Researcher: A glutamine on a helix of the target, a phage protein from Bacillales, sits amid the starting nanobody's contacts. Both chains are numbered sequentially, without antibody numbering.

Target: MKTEFTYKLSPEAKWAHDVKGNAAPVYVKIALNVTEEYATTKYGIAHNILIPFVAEQTLTDESHIQPISLEEYIAETNNE

Starting nanobody: EVQLVESGGGLVQAGGSLRLSCAASGSVSGVLSTGWYRQAPGKQRVVVASILKGLPPRYSNSVKGRFTISRDNAKNTVYLQMNSLKPEDTAVYYCWLSLTPFERYWGQGTQVTVSS

Here is the predicted structure of the unmutated complex.
């Protein structure tokens, strides 16, 4: 099944800027095809294990990466 | 299984340009991330350019504005355009391709040498 892991990169990561040029957060979604059992039993563990991967792939320090719920991701990205 | 082959490296004078290519073959289906590392003698490997699905390309500060990563999905090929090269850019450059966070492939590397 398709399972989505979502993250917030804090403004200190300097990935994005708002219309006034101030640093703004960026939101990342990683979708994986996993078994239903994995999605229900290992989601929380996988959510944290993927932080180093997100850090490496975004050139962002792990301290600036926060795992967030899919609901929070959708709420923060819905206006775009 | 995925195989990657880097090409385009060589010897170039400072201020010059090179374009690296990374051709992917095999069972390529869905790419989560791709990019370029470099490793200079006696140094740790560092990412210089990266594309994570859903985000624009990201560059290390040392190459931002000089290097451009691009991808041709039809050819399963990733490029690194390197302009305004400096001696400190001398390294072996490796491309990578990840289908998942746990399934990453690298090529053999291509040497880039920038002389002053």
């Amino acid at each position: 099944m398709k399972t989505e892991f979502t993250y917030k990169l804090s403004p200190e990561a300097k990935w994005a800027h708002d219309v006034k040029g101030n640093a703004a957060p960026v939101y990342v979604k990683i979708a994986l095809n996993v078994t239903e059992e994995y999605a229900t039993t290992k989601y929380g563990i996988a959510h944290n294990i993927l932080i180093p991967f997100v850090a490496e792939q975004t050139l962002t320090d792990e301290s600036h990466i926060q795992p967030i719920s899919l609901e929070e991701y959708i709420a923060e990205t819905n206006n775009e | 299984e995925v195989q990657l082959v880097e090409s385009g490296g060589g010897l170039v004078q400072a201020g010059g340009s090179l374009r690296l290519s990374c051709a992917a073959s095999g069972s390529v289906s869905g790419v989560l991330s791709t990019g370029w590392y470099r490793q200079a003698p006696g140094k740790q490997r560092v990412v210089v350019a990266s594309i994570l699905k859903g985000l624009p390309p990201r560059y290390s500060n040392s190459v931002k504005g000089r290097f451009t990563i691009s991808r041709d999905n039809a050819k399963n090929t990733v490029y690194l355009q390197m302009n305004s090269l400096k001696p400190e850019d001398t390294a072996v450059y490796y491309c990578w391709l990840s289908l998942t966070p746990f399934e990453r492939y690298w090529g053999q590397g291509t040497q880039v040498t920038v002389s002053s």

Modeller: That is the target's Gln57. All structures and binding effects here are computed, not measured.

Researcher: What does p.Trp96Tyr/p.Ser98Ala do in the binder's CDR3?

Modeller: Predicted affinity increases. Tyr96 rests against target Gln57 without tryptophan's hydrogen bond, while binder Tyr37 and Ser50 gain bonds to that glutamine. Ala98, less polar than serine, settles against target Phe53, as does binder Arg104. Either mutation could be responsible, and this variant becomes the parent.

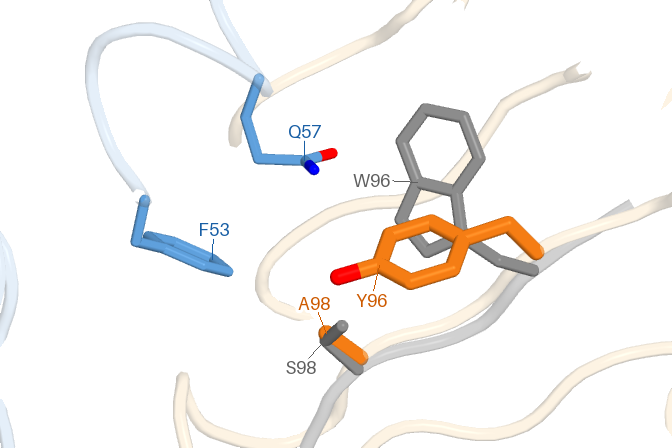
Mutations p.Trp96Tyr/p.Ser98Ala by target Phe53 and Gln57, with old side chains gray, new ones orange and target residues blue. Here and below, any dashes link polar atoms that lie close in one sampled model; only those that persist from model to model count as bonds in the text.

Researcher: And p.Leu52Phe/p.Thr100Ser, in CDR2 and CDR3?

Modeller: It strongly outperforms the parent in silico. Phe52 keeps leucine's contacts with target Gln57 and Thr58 and also reaches Val28, plausibly covering more hydrophobic surface. Ser100 only grazes target Leu32, where threonine packed. Both mutations carry forward.

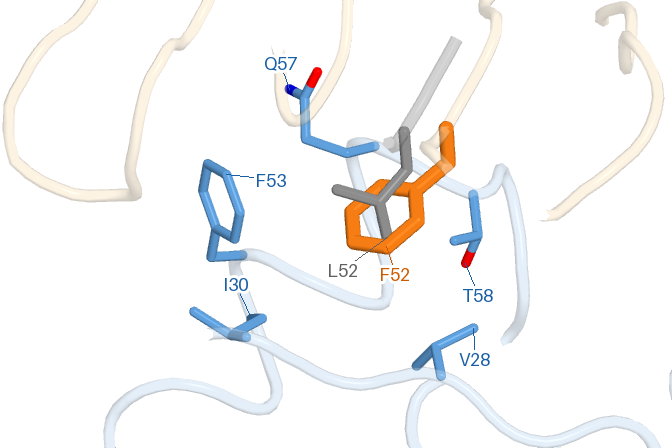
Mutation p.Leu52Phe among target Val28, Gln57 and Thr58.

Researcher: What about p.Gly30Asn/p.Ser50Leu/p.Phe102Leu, one in each CDR?

Modeller: The calculation favors it, making it the parent. Binder position 50 trades a hydrogen bond to the target's Gln57 backbone for nonpolar contact with Gln57 and Leu59. Residue 102 still touches target Leu32, and residue 30 has no lasting contact either way. Binder Arg58 gains bonds to target Lys14 and Thr60 while losing one to Thr58, and Tyr96 now bonds to Gln57.

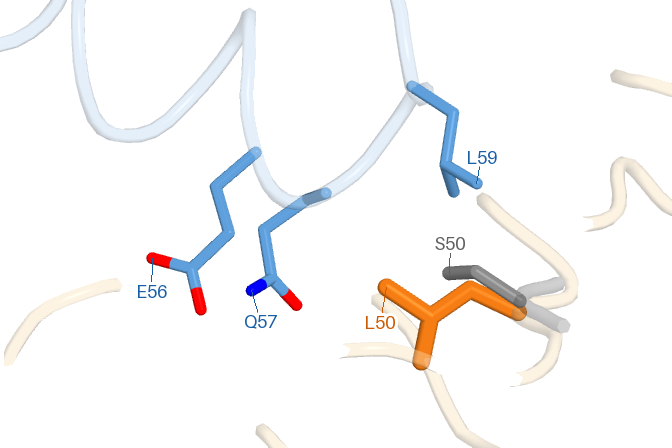
Mutation p.Ser50Leu beside target Gln57 and Leu59.

Researcher: How does p.Leu50Arg/p.Phe52Leu/p.Ser100Lys fare?

Modeller: It is strongly disfavored by the calculation, with no reliable binding arrangement, so the parent stays. Arginine brings charge where leucine covered target Leu59, and the ring against Val28 disappears. Both may hurt, and the new lysine cannot be excluded.

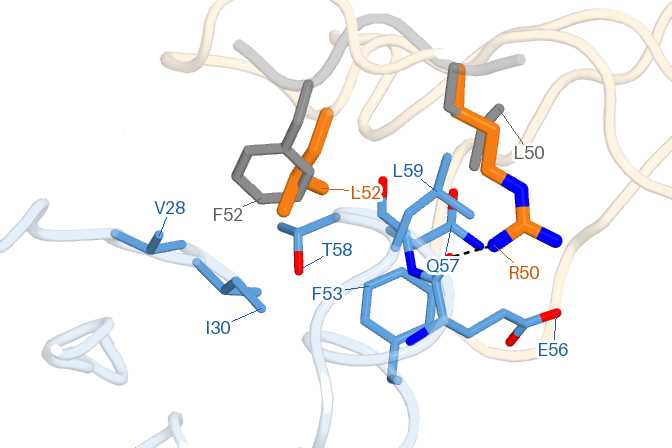
Mutations p.Phe52Leu/p.Leu50Arg near target Val28, Gln57 and Leu59.

Researcher: And p.Arg58Ser/p.Ala98Arg/p.Pro101Tyr?

Modeller: Predicted affinity decreases sharply, and no dependable complex emerges. The parent's Arg58, in CDR2, bonds to target Thr60 and the backbone of Ala13, Lys14 and Leu59, which serine is probably too short to span. Bulkier residues also replace Ala98, near target Gln57, and Pro101, which nestles among target Ile30, Leu32, Leu50 and Phe53.

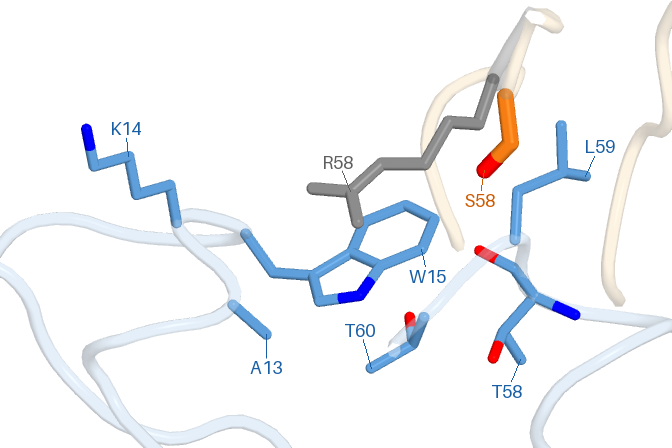
Mutation p.Arg58Ser on the parent's pose, near target Ala13, Lys14 and Thr60.

Researcher: What happens with p.Ser33Tyr/p.Leu55Ile?

Modeller: It is computed to be highly unfavorable, and the binder's placement is uncertain. In CDR1, the small Ser33 bonds to target Gln57, where tyrosine may not fit. In CDR2, Leu55 lies against target Trp15, Val26 and Val28, which isoleucine's earlier branch might suit less well.

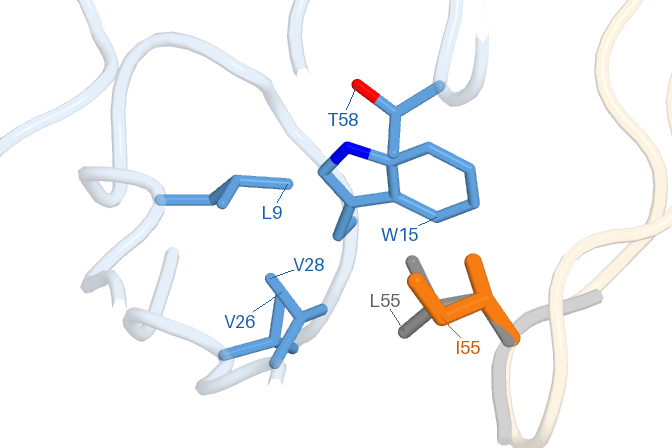
Mutation p.Leu55Ile on the parent's pose, near target Trp15, Val26 and Val28.

Researcher: How about p.Leu50Ser/p.Leu102Ile?

Modeller: This variant underperforms in silico. Ser50 recovers its bond to the target's Gln57 backbone but gives up leucine's packing, and binder Arg58 loses target Lys14 and Thr60. Ile102 keeps its contact with target Leu32, so position 50 seems the likelier cause.

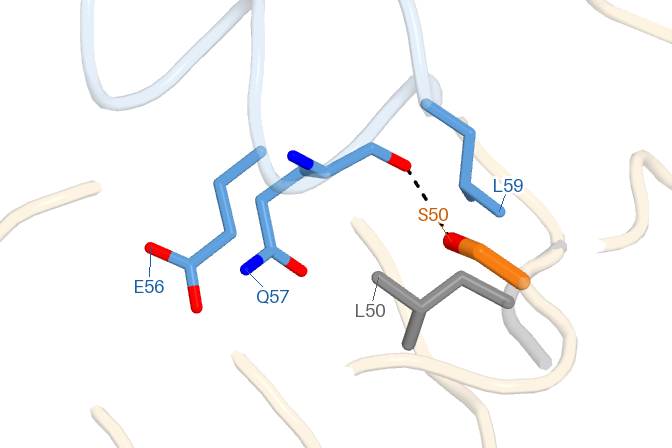
Mutation p.Leu50Ser beside target Gln57 and Leu59.

Researcher: And p.Phe52Lys/p.Tyr59Leu, both in CDR2?

Modeller: It is predicted to impair binding severely. The binder docks differently, with Lys52 merely brushing target Lys14 and His17, perhaps because charge suits the Val28 surface poorly. Binder residue 59 loses its faint contact with target Leu59.

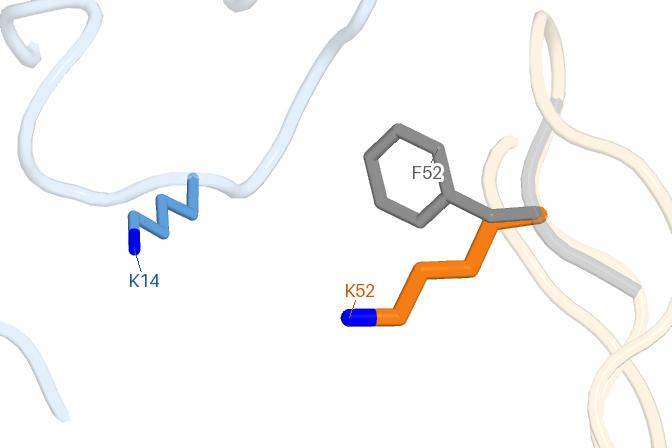
Mutation p.Phe52Lys near target Lys14, with the parent laid onto the new pose.

Researcher: What does p.Arg58Tyr/p.Ser100Leu give?

Modeller: A large decrease in predicted affinity, without a trustworthy pose. Tyrosine could stack on target Trp15 but lacks arginine's array of hydrogen-bond donors. Leu100 also adds bulk where serine skims target Ala31, Leu32 and Phe53.

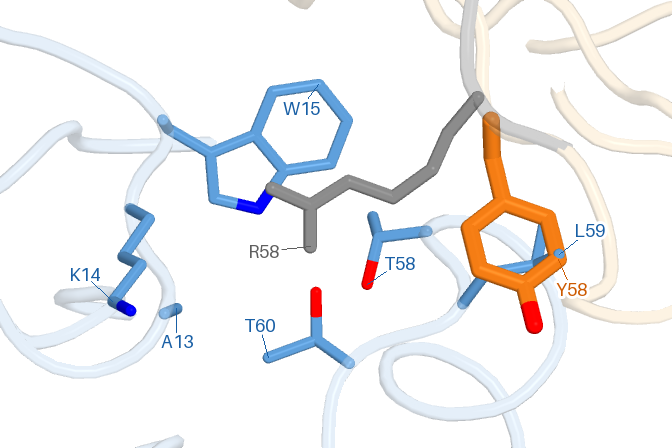
Mutation p.Arg58Tyr on the parent's pose, near target Trp15 and Thr60.

Researcher: And p.Phe52Asp/p.Leu55Ile/p.Arg104Ser?

Modeller: The calculation strongly disfavors it and cannot place the binder confidently. Aspartate replaces the ring on target Val28 with a charge, and Leu55 changes shape. Serine removes the CDR3 arginine that forms a salt bridge with target Glu56. Their separate costs are unknown.

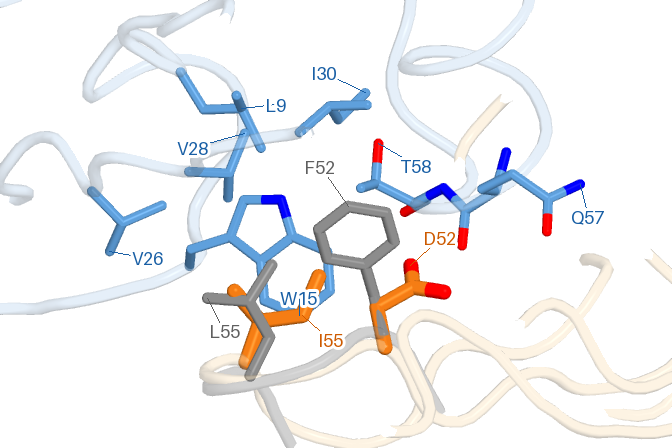
Mutations p.Leu55Ile/p.Phe52Asp on the parent's pose, near target Trp15, Val28 and Thr58.

Researcher: What of p.Leu32Ser/p.Arg58Glu?

Modeller: It underperforms badly in silico, with no convincing complex. The binder's Leu32, in CDR1, covers target Ile30 and Phe53, a nonpolar patch ill suited to serine. Glutamate cannot donate hydrogen bonds as arginine does and may repel the target's backbone oxygens.

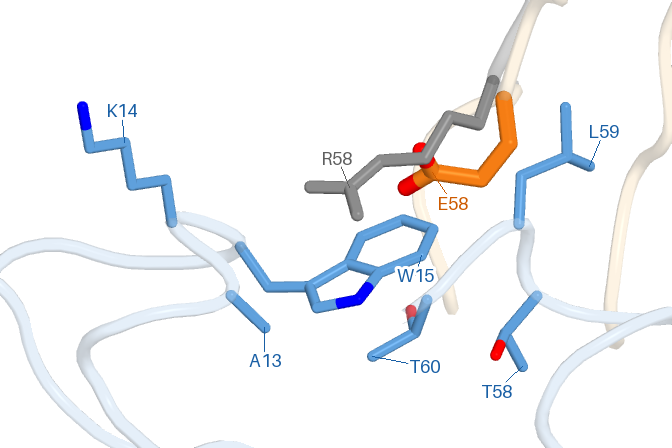
Mutation p.Arg58Glu on the parent's pose, near target Ala13, Lys14 and Leu59.

Researcher: How does p.Arg58Met/p.Leu102Phe compare?

Modeller: Predicted affinity decreases greatly. Met58 touches target Trp15 and Val28 but makes no hydrogen bonds, suggesting that length alone is insufficient. The binder shifts, its Leu55 leaves target Trp15 and Val26, and Phe102 only grazes target Ile49.

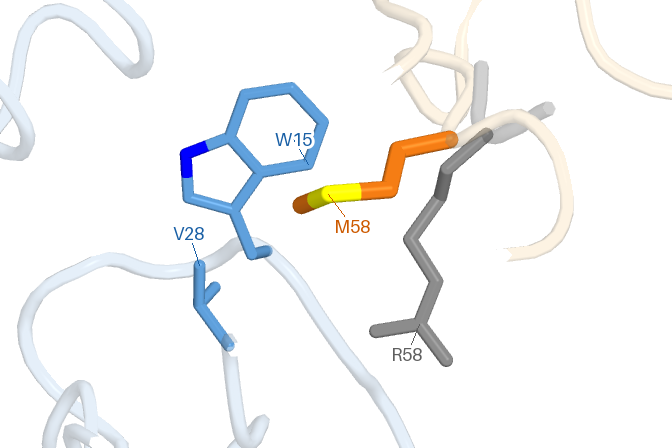
Mutation p.Arg58Met by target Trp15 and Val28, with the parent laid onto the new pose.

Researcher: And p.Phe52Leu/p.Leu102Phe?

Modeller: The pair is computed to be very unfavorable. Leu52 retains target Val28 and Thr58 but loses Gln57, and binder Arg58 trades its bonds to target Lys14, Leu59 and Thr60 for one to Thr58. Phe102 adds contact with target Leu50 and was tolerated in earlier parents, so I suspect the missing ring at 52.

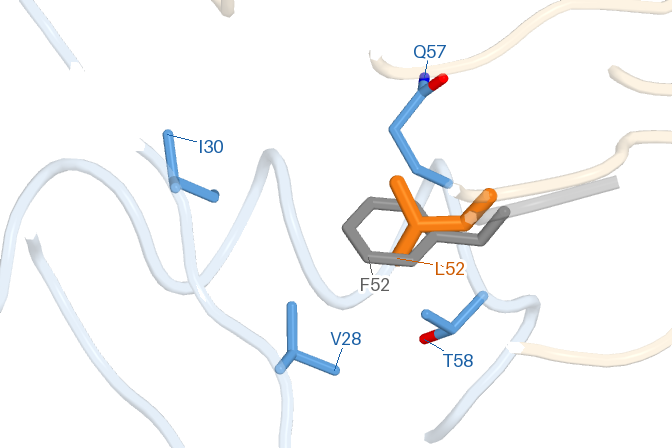
Mutation p.Phe52Leu among target Val28, Gln57 and Thr58.

Researcher: What about p.Leu50Ser/p.Tyr96Trp?

Modeller: It is predicted to impair binding. Trp96 contacts target Gln57 much as tyrosine does, but the binder's framework Tyr37 loses its bonds to Glu56 and Gln57. Ser50 again swaps packing for a backbone bond, which hints that leucine's nonpolar cover is worth more.

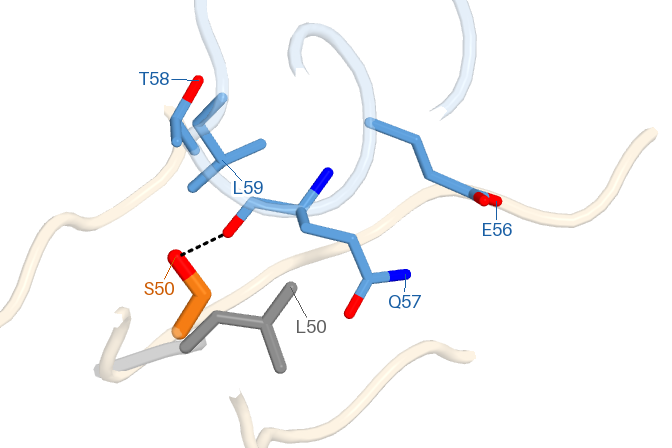
Mutation p.Leu50Ser near target Glu56, Gln57 and Leu59.

Researcher: And p.Leu50Tyr/p.Phe52Trp?

Modeller: This variant is heavily disfavored by the calculation. Tyr50 adds target Glu56 and a bond to Gln57, while Trp52 extends to Ile30, Phe53 and Val54. Those gains do not explain the result. The larger rings may displace neighbors, since binder Leu32, Tyr37 and Leu55 lose contacts with target Ile30, Gln57 and Val28, respectively.

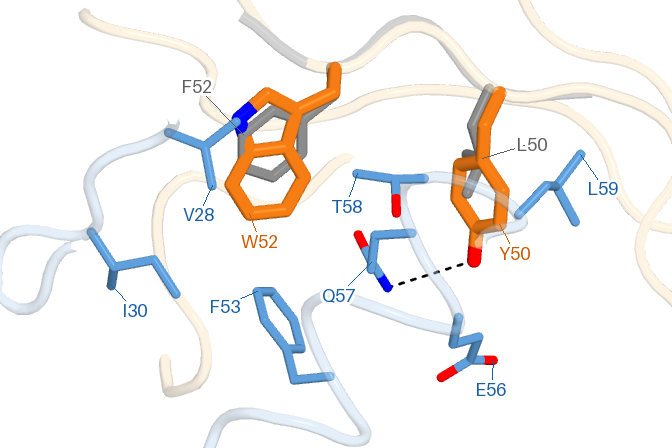
Mutations p.Phe52Trp/p.Leu50Tyr around target Val28, Phe53, Gln57 and Leu59.

Researcher: What does p.Leu32Ile/p.Arg104Glu do?

Modeller: Predicted affinity decreases. Binder Ile32 keeps target Ile30 but loses Phe53, although binder Phe52 now reaches Ile30. Glu104 hardly meets Phe53 and replaces the salt bridge to target Glu56 with a like charge. Either loss could matter.

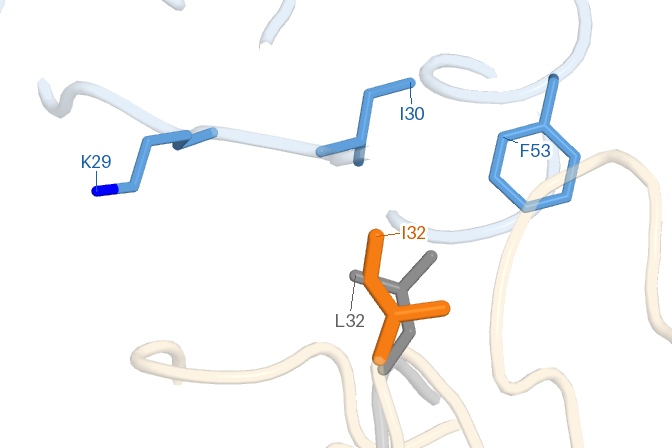
Mutation p.Leu32Ile near target Ile30 and Phe53.

Researcher: And p.Arg58His/p.Pro101Tyr?

Modeller: In silico, it underperforms by a wide margin. His58 still lies against target Trp15 and Leu59, but a bond to the Gln57 backbone replaces arginine's network. Tyr101 keeps target Leu50 and Phe53 while losing Ile30 and Leu32, so proline's compact ring may fit better.

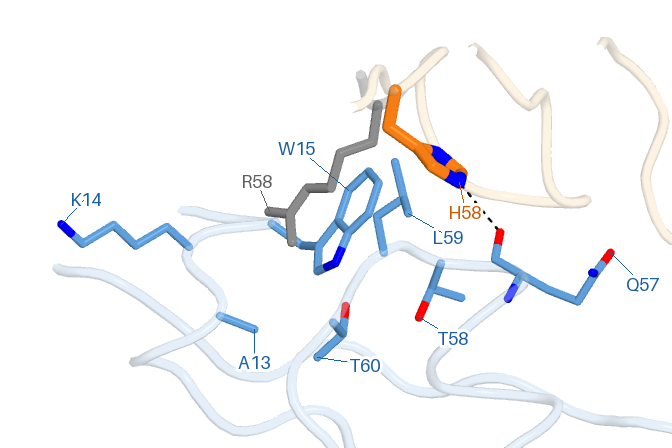
Mutation p.Arg58His near target Trp15, Gln57 and Leu59.

Researcher: Which design is best overall?

Modeller: The parent carrying p.Gly30Asn/p.Ser50Leu/p.Leu52Phe/p.Trp96Tyr/p.Ser98Ala/p.Thr100Ser/p.Phe102Leu. It far outperforms the start in silico and has a confidently predicted interface.

Final nanobody: EVQLVESGGGLVQAGGSLRLSCAASGSVSNVLSTGWYRQAPGKQRVVVALIFKGLPPRYSNSVKGRFTISRDNAKNTVYLQMNSLKPEDTAVYYCYLALSPLERYWGQGTQVTVSS

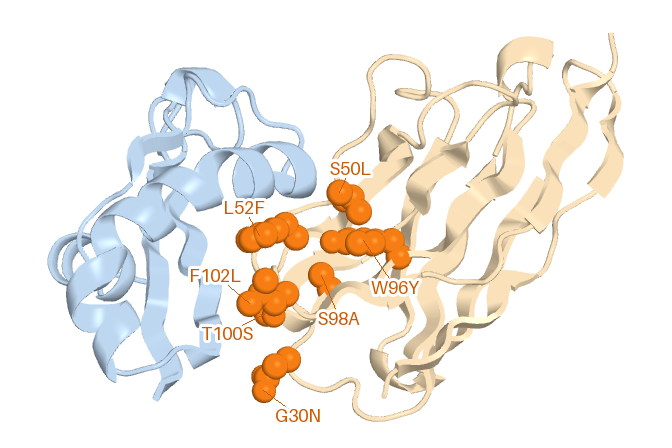
The final complex, with the target pale blue, the binder pale orange and side chains that differ from the start as orange spheres.

Researcher: So what does this target want from a binder?

Modeller: Mutations always come in groups here, so preferences at individual positions are inferences. The predictions favor surrounding target Gln57 with hydrogen-bonding partners, namely binder Ser33, Tyr37 and Tyr96, and with moderately sized hydrophobes, Leu50 and Phe52. Binder Arg58 appears central, bonding to the target's loops while lying against Trp15, which binder Leu55 and Pro56 also cover. Binder Leu32, Pro101 and Leu102 suit the nonpolar patch around target Ile30, Leu32 and Phe53, and binder Arg104 complements target Glu56.

The predictions argue against replacing the binder's Arg58, putting charge at 50 or 52, shrinking either residue, enlarging both together, or removing the positive charge at 104.